The binder covered a surface of a bacterial four helix bundle protein where hydrophobic helical side chains lay between charged residues and loops with exposed backbone. All structures and outcomes here came from computational prediction, and nothing was measured.

Target sequence: MTENKNSKPYDLEERTAKFAENCRDFIKGLSKTISNIEYSKQLIRSSGSQAANYIEANEALSKKDFIHRIRICRKETKESCLWLRLSETNNIDISEKQKQYLQNEAIEIRKIFTSILNKSVL

Starting binder sequence: SMRDFIERDIRTLRKVLKGADDTSPEAKAQRRRVAQKLVSALAMFEEADDGSNKELLKEYDRLLKRVFAAA

In silico complex, binder last:
């Protein structure tokens, strides 16, 4: 998905940050039940953490530190998948479409982190 | 285009490998930094590719493994 000449395509740092931003936007439309409030807190924490740890991975001073940070990124992305699944959209169409998009994106980002780990551990 | 980015990265990996007989800690650290940056790019290219860059991505992966081994 290339944008104008000033955008940097295939930018995982931007993609992970956008995922967190989209999770923030998603929770704004959720009903404020006890469970949704808790799942939203957890989702904000995990979606932000996967992006922040990827920033840290880019600054790693050793291969071991890089691998450690990427493992955290993957863990936090998996946790985001859980919190998204547990979030109740109450059959509101726009919220359900956002949820499905984010669930799919989390799966893809997790696959990307897994690929990075598989290529890095060797 | 994505092909241009892949080919640029392949050229970078090949250049780095030309210096791989330098085993100083500084040279190893530089190879590690390049490998770390380019492994993320490769994972993104593989996710995005529609199959038209399959052979180039296979070469990218092969070179990257060699850079990691020399890091």

The 71-residue minibinder laid its second helix across target L12, F66, I112 and I116. Its first helix met target P9 and Y10, and its third reached K63, K119 and S120. All edits were to the binder.

## Trial 1: positions 5 and 32

F to W at position 5 and R to K at position 32 reduced predicted binding. Binder R32 had hydrogen-bonded to the backbone of target A60 and L61, whereas lysine only grazed that loop, suggesting that charge alone could not replace arginine's branched donor group. Binder W5 kept target P9 but lost Y10, so either edit could have been responsible.

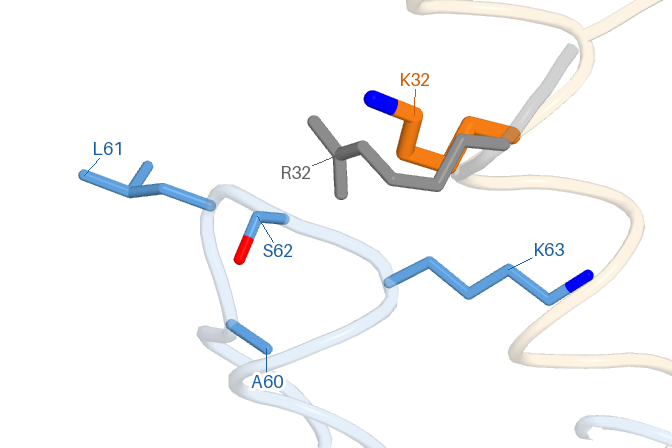
R to K at position 32 beside target A60 to K63, with the old side chain gray, the new one orange and target residues blue. Only one of the repeated predictions is pictured each time, with dashes for its possible hydrogen bonds; a bond that most other predictions lack is treated as absent in the text.

## Trial 2: positions 32 and 46

With R to L at position 32 and E to Y at position 46, predicted binding was reduced. Leucine rested against target S62 and K63 but could not supply arginine's hydrogen bonds. Tyrosine stayed against target K119 without glutamate's salt bridge. Both traded polar bonds for packing.

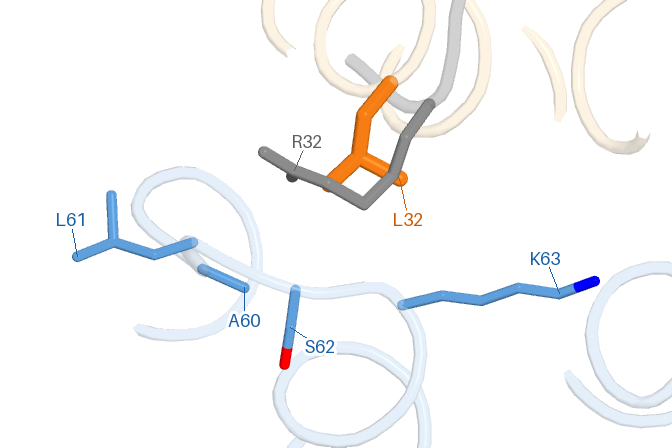
R to L at position 32, with target A60 to K63.

## Trial 3: positions 32 and 40

R to D at position 32 and S to M at position 40 greatly reduced predicted binding. The short aspartate lost hold of the target loop. Methionine exchanged serine's hydrogen bond to target Y54 for packing against Y54, F66 and I116. Binder E47 also lost its salt bridge to target R15, perhaps because the added bulk shifted the helix.

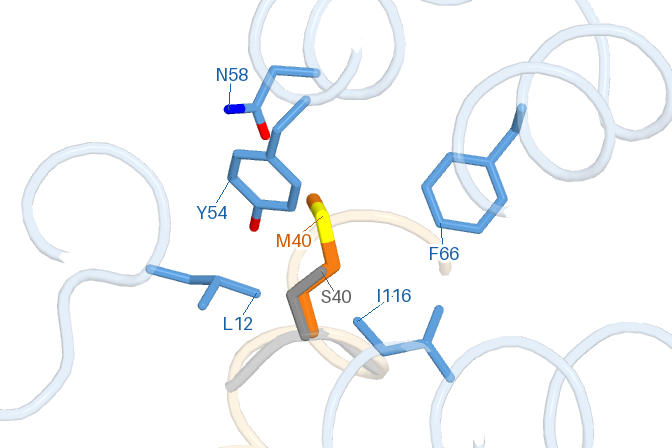
S to M at position 40, among target L12, Y54, F66 and I116.

## Trial 4: positions 5 and 32

After F to E at position 5 and R to S at position 32, predicted binding was reduced. Glutamate retained target Y10 but lost the ring's contact with P9. Serine, probably too short to reach arginine's backbone partners, merely brushed target S62 and K63.

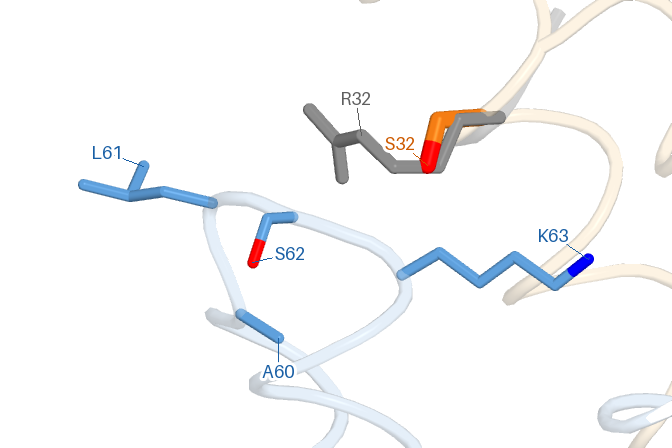
R to S at position 32, near target A60 to K63.

## Trial 5: positions 32 and 61

R to P at position 32 and D to I at position 61 left predicted binding sharply reduced. The binder could not be placed reliably, so its new contacts were unknown. Proline may have distorted the second helix, and isoleucine could not preserve the salt bridge to target K119.

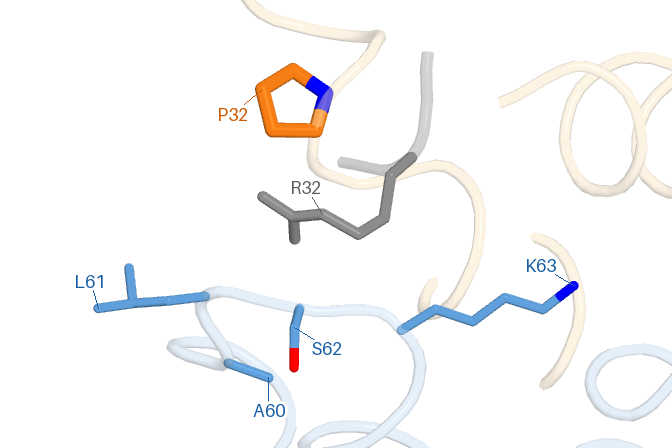
R to P at position 32, overlaid on the earlier design's pose beside target A60 to K63.

## Trial 6: positions 36 and 40

Q to Y at position 36 and S to G at position 40 improved predicted binding. Glutamine had leaned on target F66. Tyrosine also reached A60 and K63 and hydrogen-bonded to the backbone of S62 and K63, its ring and hydroxyl apparently suiting this partly polar site. Glycine gave up the bond to target Y54. Both edits were carried forward into the best design so far.

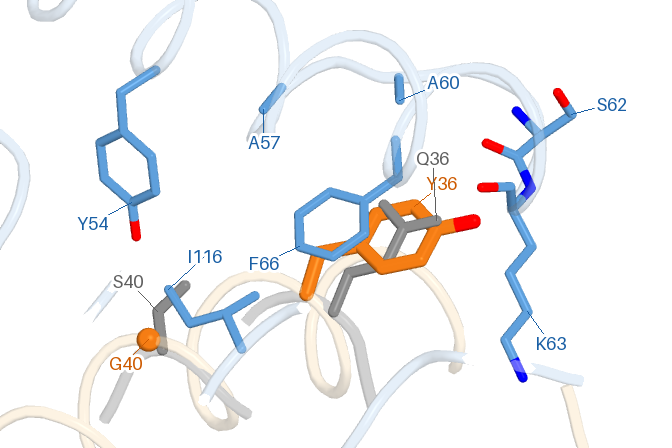
Q to Y at position 36 and S to G at position 40, with target Y54, A60, S62, K63 and F66.

## Trial 7: positions 39 and 68

With V to R at position 39 and F to I at position 68, predicted binding was greatly reduced. Arginine lost valine's contact with target F66 and put positive charge against I116 and K119, a likely mismatch. Isoleucine lost phenylalanine's contact with target K63, and binder R32 no longer bonded to target L61.

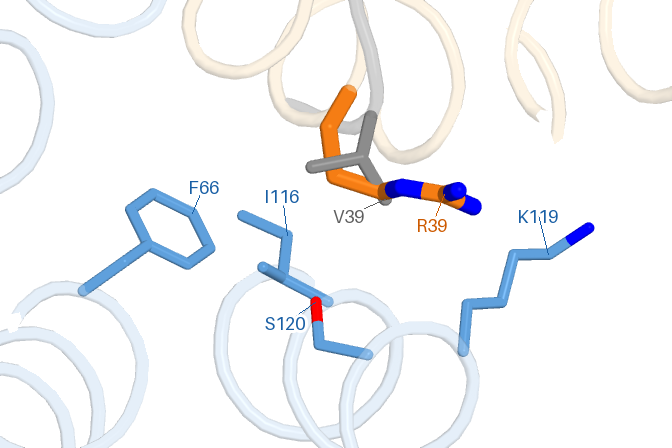
V to R at position 39, among target F66, I116, K119 and S120.

## Trial 8: positions 40 and 47

G to A at position 40 and E to L at position 47 improved predicted binding, and both were kept. Alanine, which favors helices, settled against target L12 where glycine had hardly reached. Leucine kept target I112, added K111 and removed a negative charge near E108. Better packing and less repulsion may both have contributed.

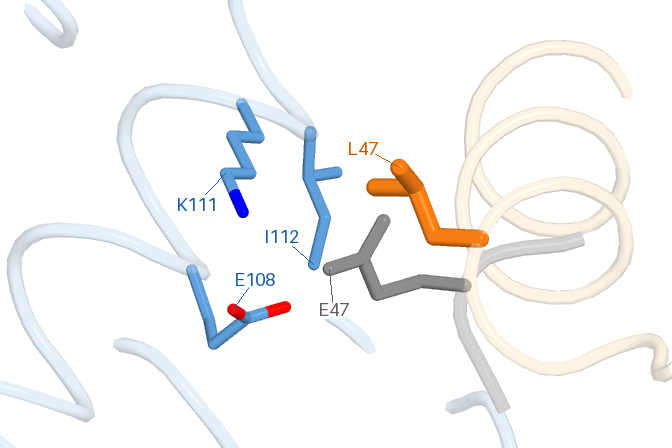
E to L at position 47, beside target E108, K111 and I112.

## Trial 9: positions 65 and 68

Following K to Q at position 65 and F to W at position 68, predicted binding improved. Lysine had skimmed target L122, while glutamine hydrogen-bonded to the K119 backbone. Phenylalanine had met only target K63. Tryptophan, with its larger ring and an NH donor, also covered F66 and S120 and bonded to the V121 backbone, while its own backbone bonded to K63. Elsewhere, binder K37 gained a salt bridge to target E13. Both edits joined the best design so far.

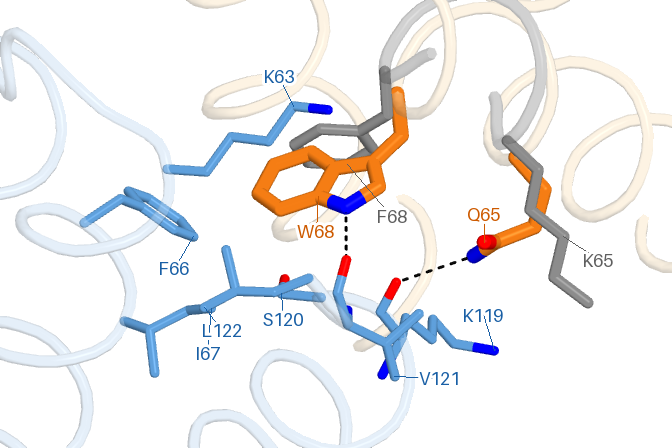
F to W at position 68 and K to Q at position 65, with target K63, F66 and K119 to L122.

## Trial 10: positions 2 and 47

M to S at position 2 and L to G at position 47 left predicted binding essentially unchanged. Serine still touched target Y10, while glycine lost K111 and I112. This hinted that leucine's packing mattered little, and that any earlier benefit there came from removing glutamate. Neither edit was kept.

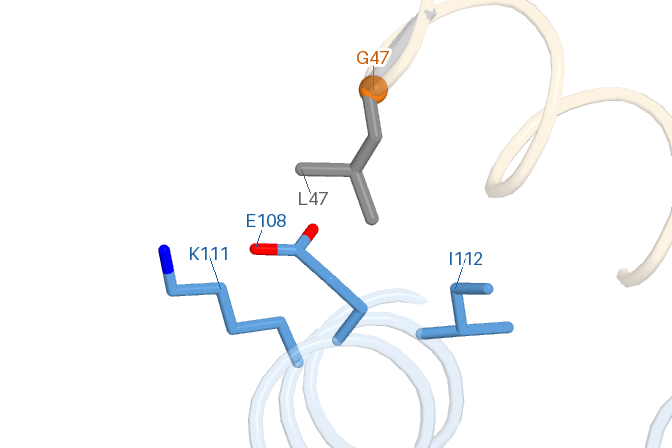
L to G at position 47, near target E108, K111 and I112.

## Trial 11: positions 32 and 40

R to Y at position 32 and A to I at position 40 reduced predicted binding. Tyrosine spread over target A60 to K63 and F66, and isoleucine reached beyond L12 to Y54, F66 and I116. However, binder Y36 lost its bonds to target A60 and S62, bonding to N58 instead. The larger residues may have crowded it out of place.

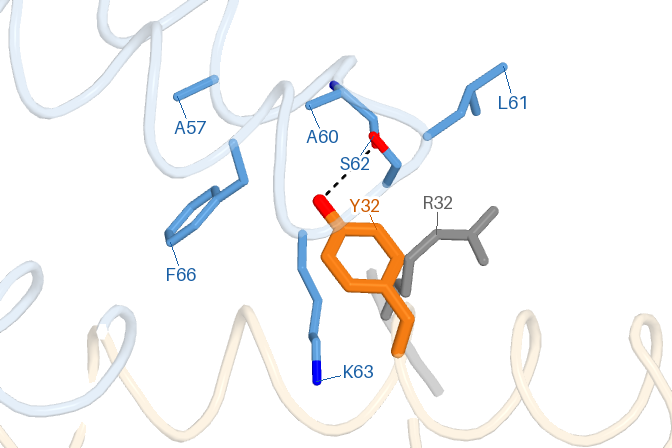
R to Y at position 32, with target A60 to K63 and F66.

## Trial 12: positions 36 and 37

With Y to R at position 36 and K to Y at position 37, predicted binding was reduced. Arginine bonded to the target backbone at N58 and A60 rather than A60 and S62. Binder Y37 kept target N58 but forfeited the E13 salt bridge, and binder W68 lost its bond to target K63 and contact with S120.

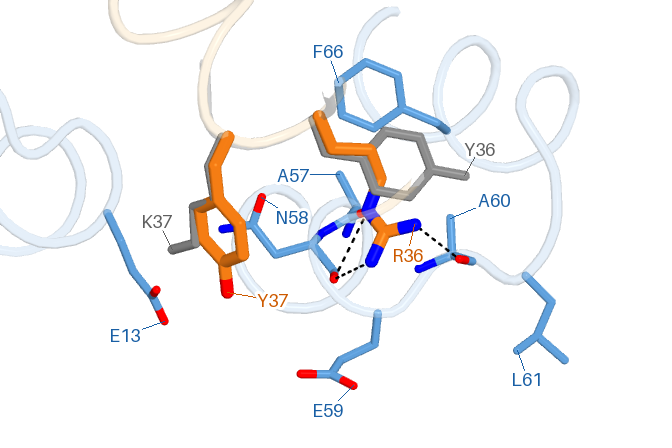
Y to R at position 36 and K to Y at position 37, with target E13, N58, A60 and F66.

## Trial 13: positions 36 and 69

Y to E at position 36 and A to G at position 69 made little difference to predicted binding, and neither was retained. Of tyrosine's target partners, glutamate kept only F66, while glycine lost just a glancing contact with K63. Binder R32 regained its bond to target A60 and its packing against L61, possibly compensating.

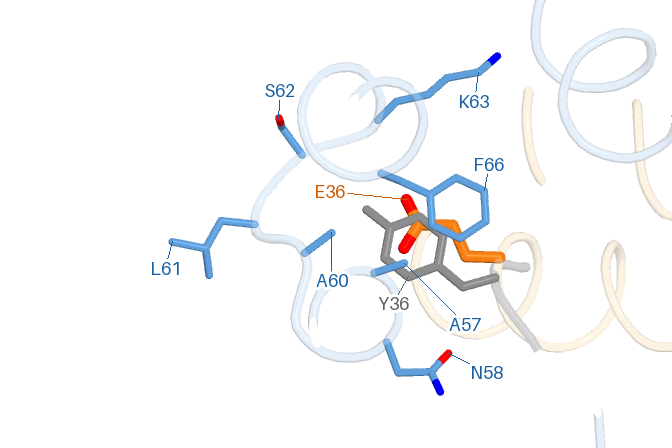
Y to E at position 36, near target N58, A60, S62 and F66.

## Trial 14: positions 9 and 61

After D to K at position 9 and D to E at position 61, predicted binding stayed about level. Neither residue at position 9 made lasting target contact, and the longer acid at 61 preserved the salt bridge to target K119. The edits were not carried forward.

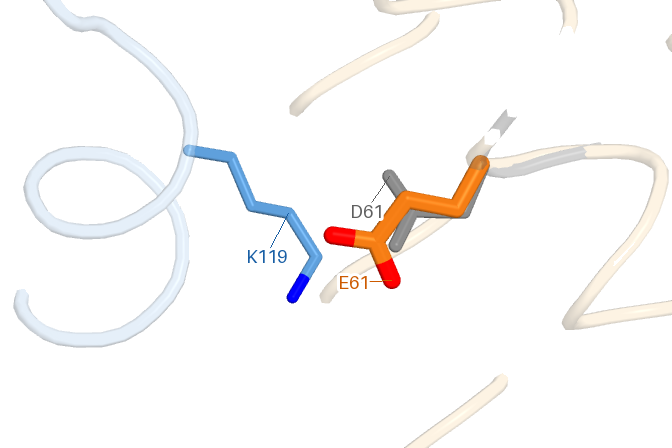
D to E at position 61, beside target K119.

## Trial 15: positions 68 and 71

W to L at position 68 and A to R at position 71 reduced predicted binding. Leucine only brushed target K119, giving up tryptophan's hydrogen bonds and its packing against K63, F66 and S120. That seemed the likelier cause, since position 71 lost only a faint contact with target K63.

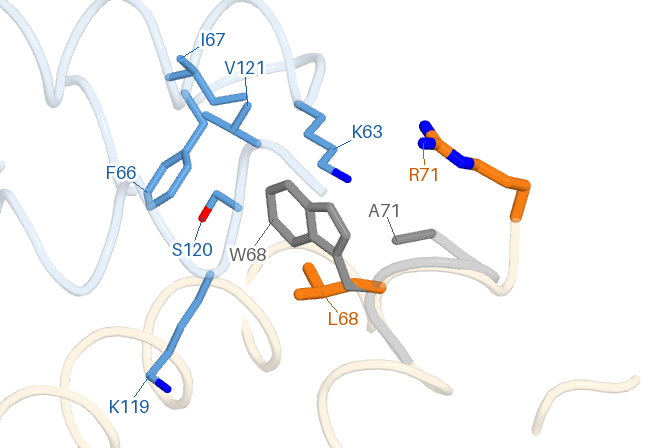
W to L at position 68 and A to R at position 71, with target K63, F66 and K119 to V121.

## Trial 16: positions 36 and 44

Y to R at position 36 and M to Q at position 44 left predicted binding reduced. Arginine again bonded to target N58 in place of S62, and the bridge from binder K37 to target E13 disappeared. Glutamine lost target D11 and bonded to the Y10 backbone, but its polar amide may have suited L12 and I112 less well than methionine had.

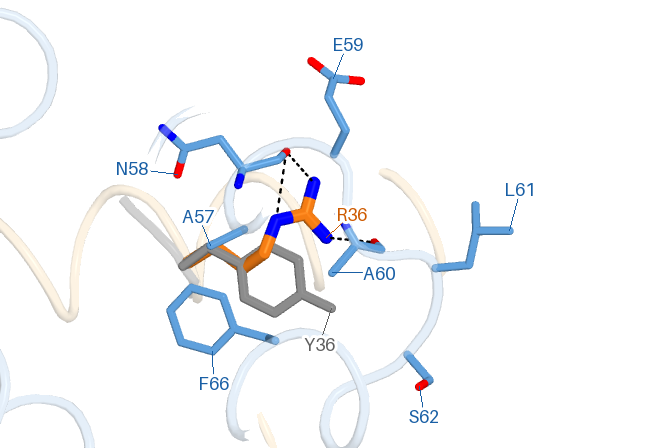
Y to R at position 36, beside target N58, A60, S62 and F66.

## The resulting design

The best design overall came from trial 9, with predicted binding greatly improved over the start. It carried Y36, A40, L47, Q65 and W68.

Final binder sequence: SMRDFIERDIRTLRKVLKGADDTSPEAKAQRRRVAYKLVAALAMFELADDGSNKELLKEYDRLLQRVWAAA

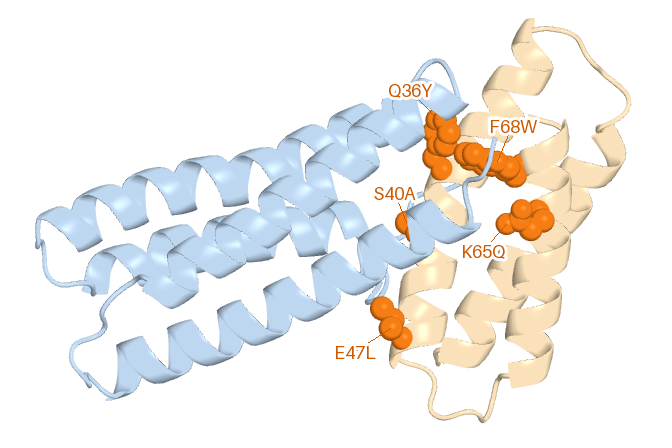
The final complex, with the target pale blue, the binder pale orange and side chains that differ from the start as orange spheres.

Because edits came in pairs, preferences at single positions remained inferences. At the target loop from A60 to S62, the predictions favored backbone hydrogen bonds from binder R32 and Y36, although glutamate at 36 was tolerated. Across the hydrophobic center, they favored nonpolar binder V39 and M44 with a small residue at 40. Near the target's C-terminus, they favored a large aromatic donor, binder W68, alongside Q65 and acids at 46 and 61 facing target K119. An uncharged residue at binder position 47 suited the area around target E108.

The predictions disfavored binders that replaced R32, put bulk at 40, placed arginine at 36 or 39, exchanged the ring at 68 for an aliphatic side chain, or gave up a salt bridge to target K119.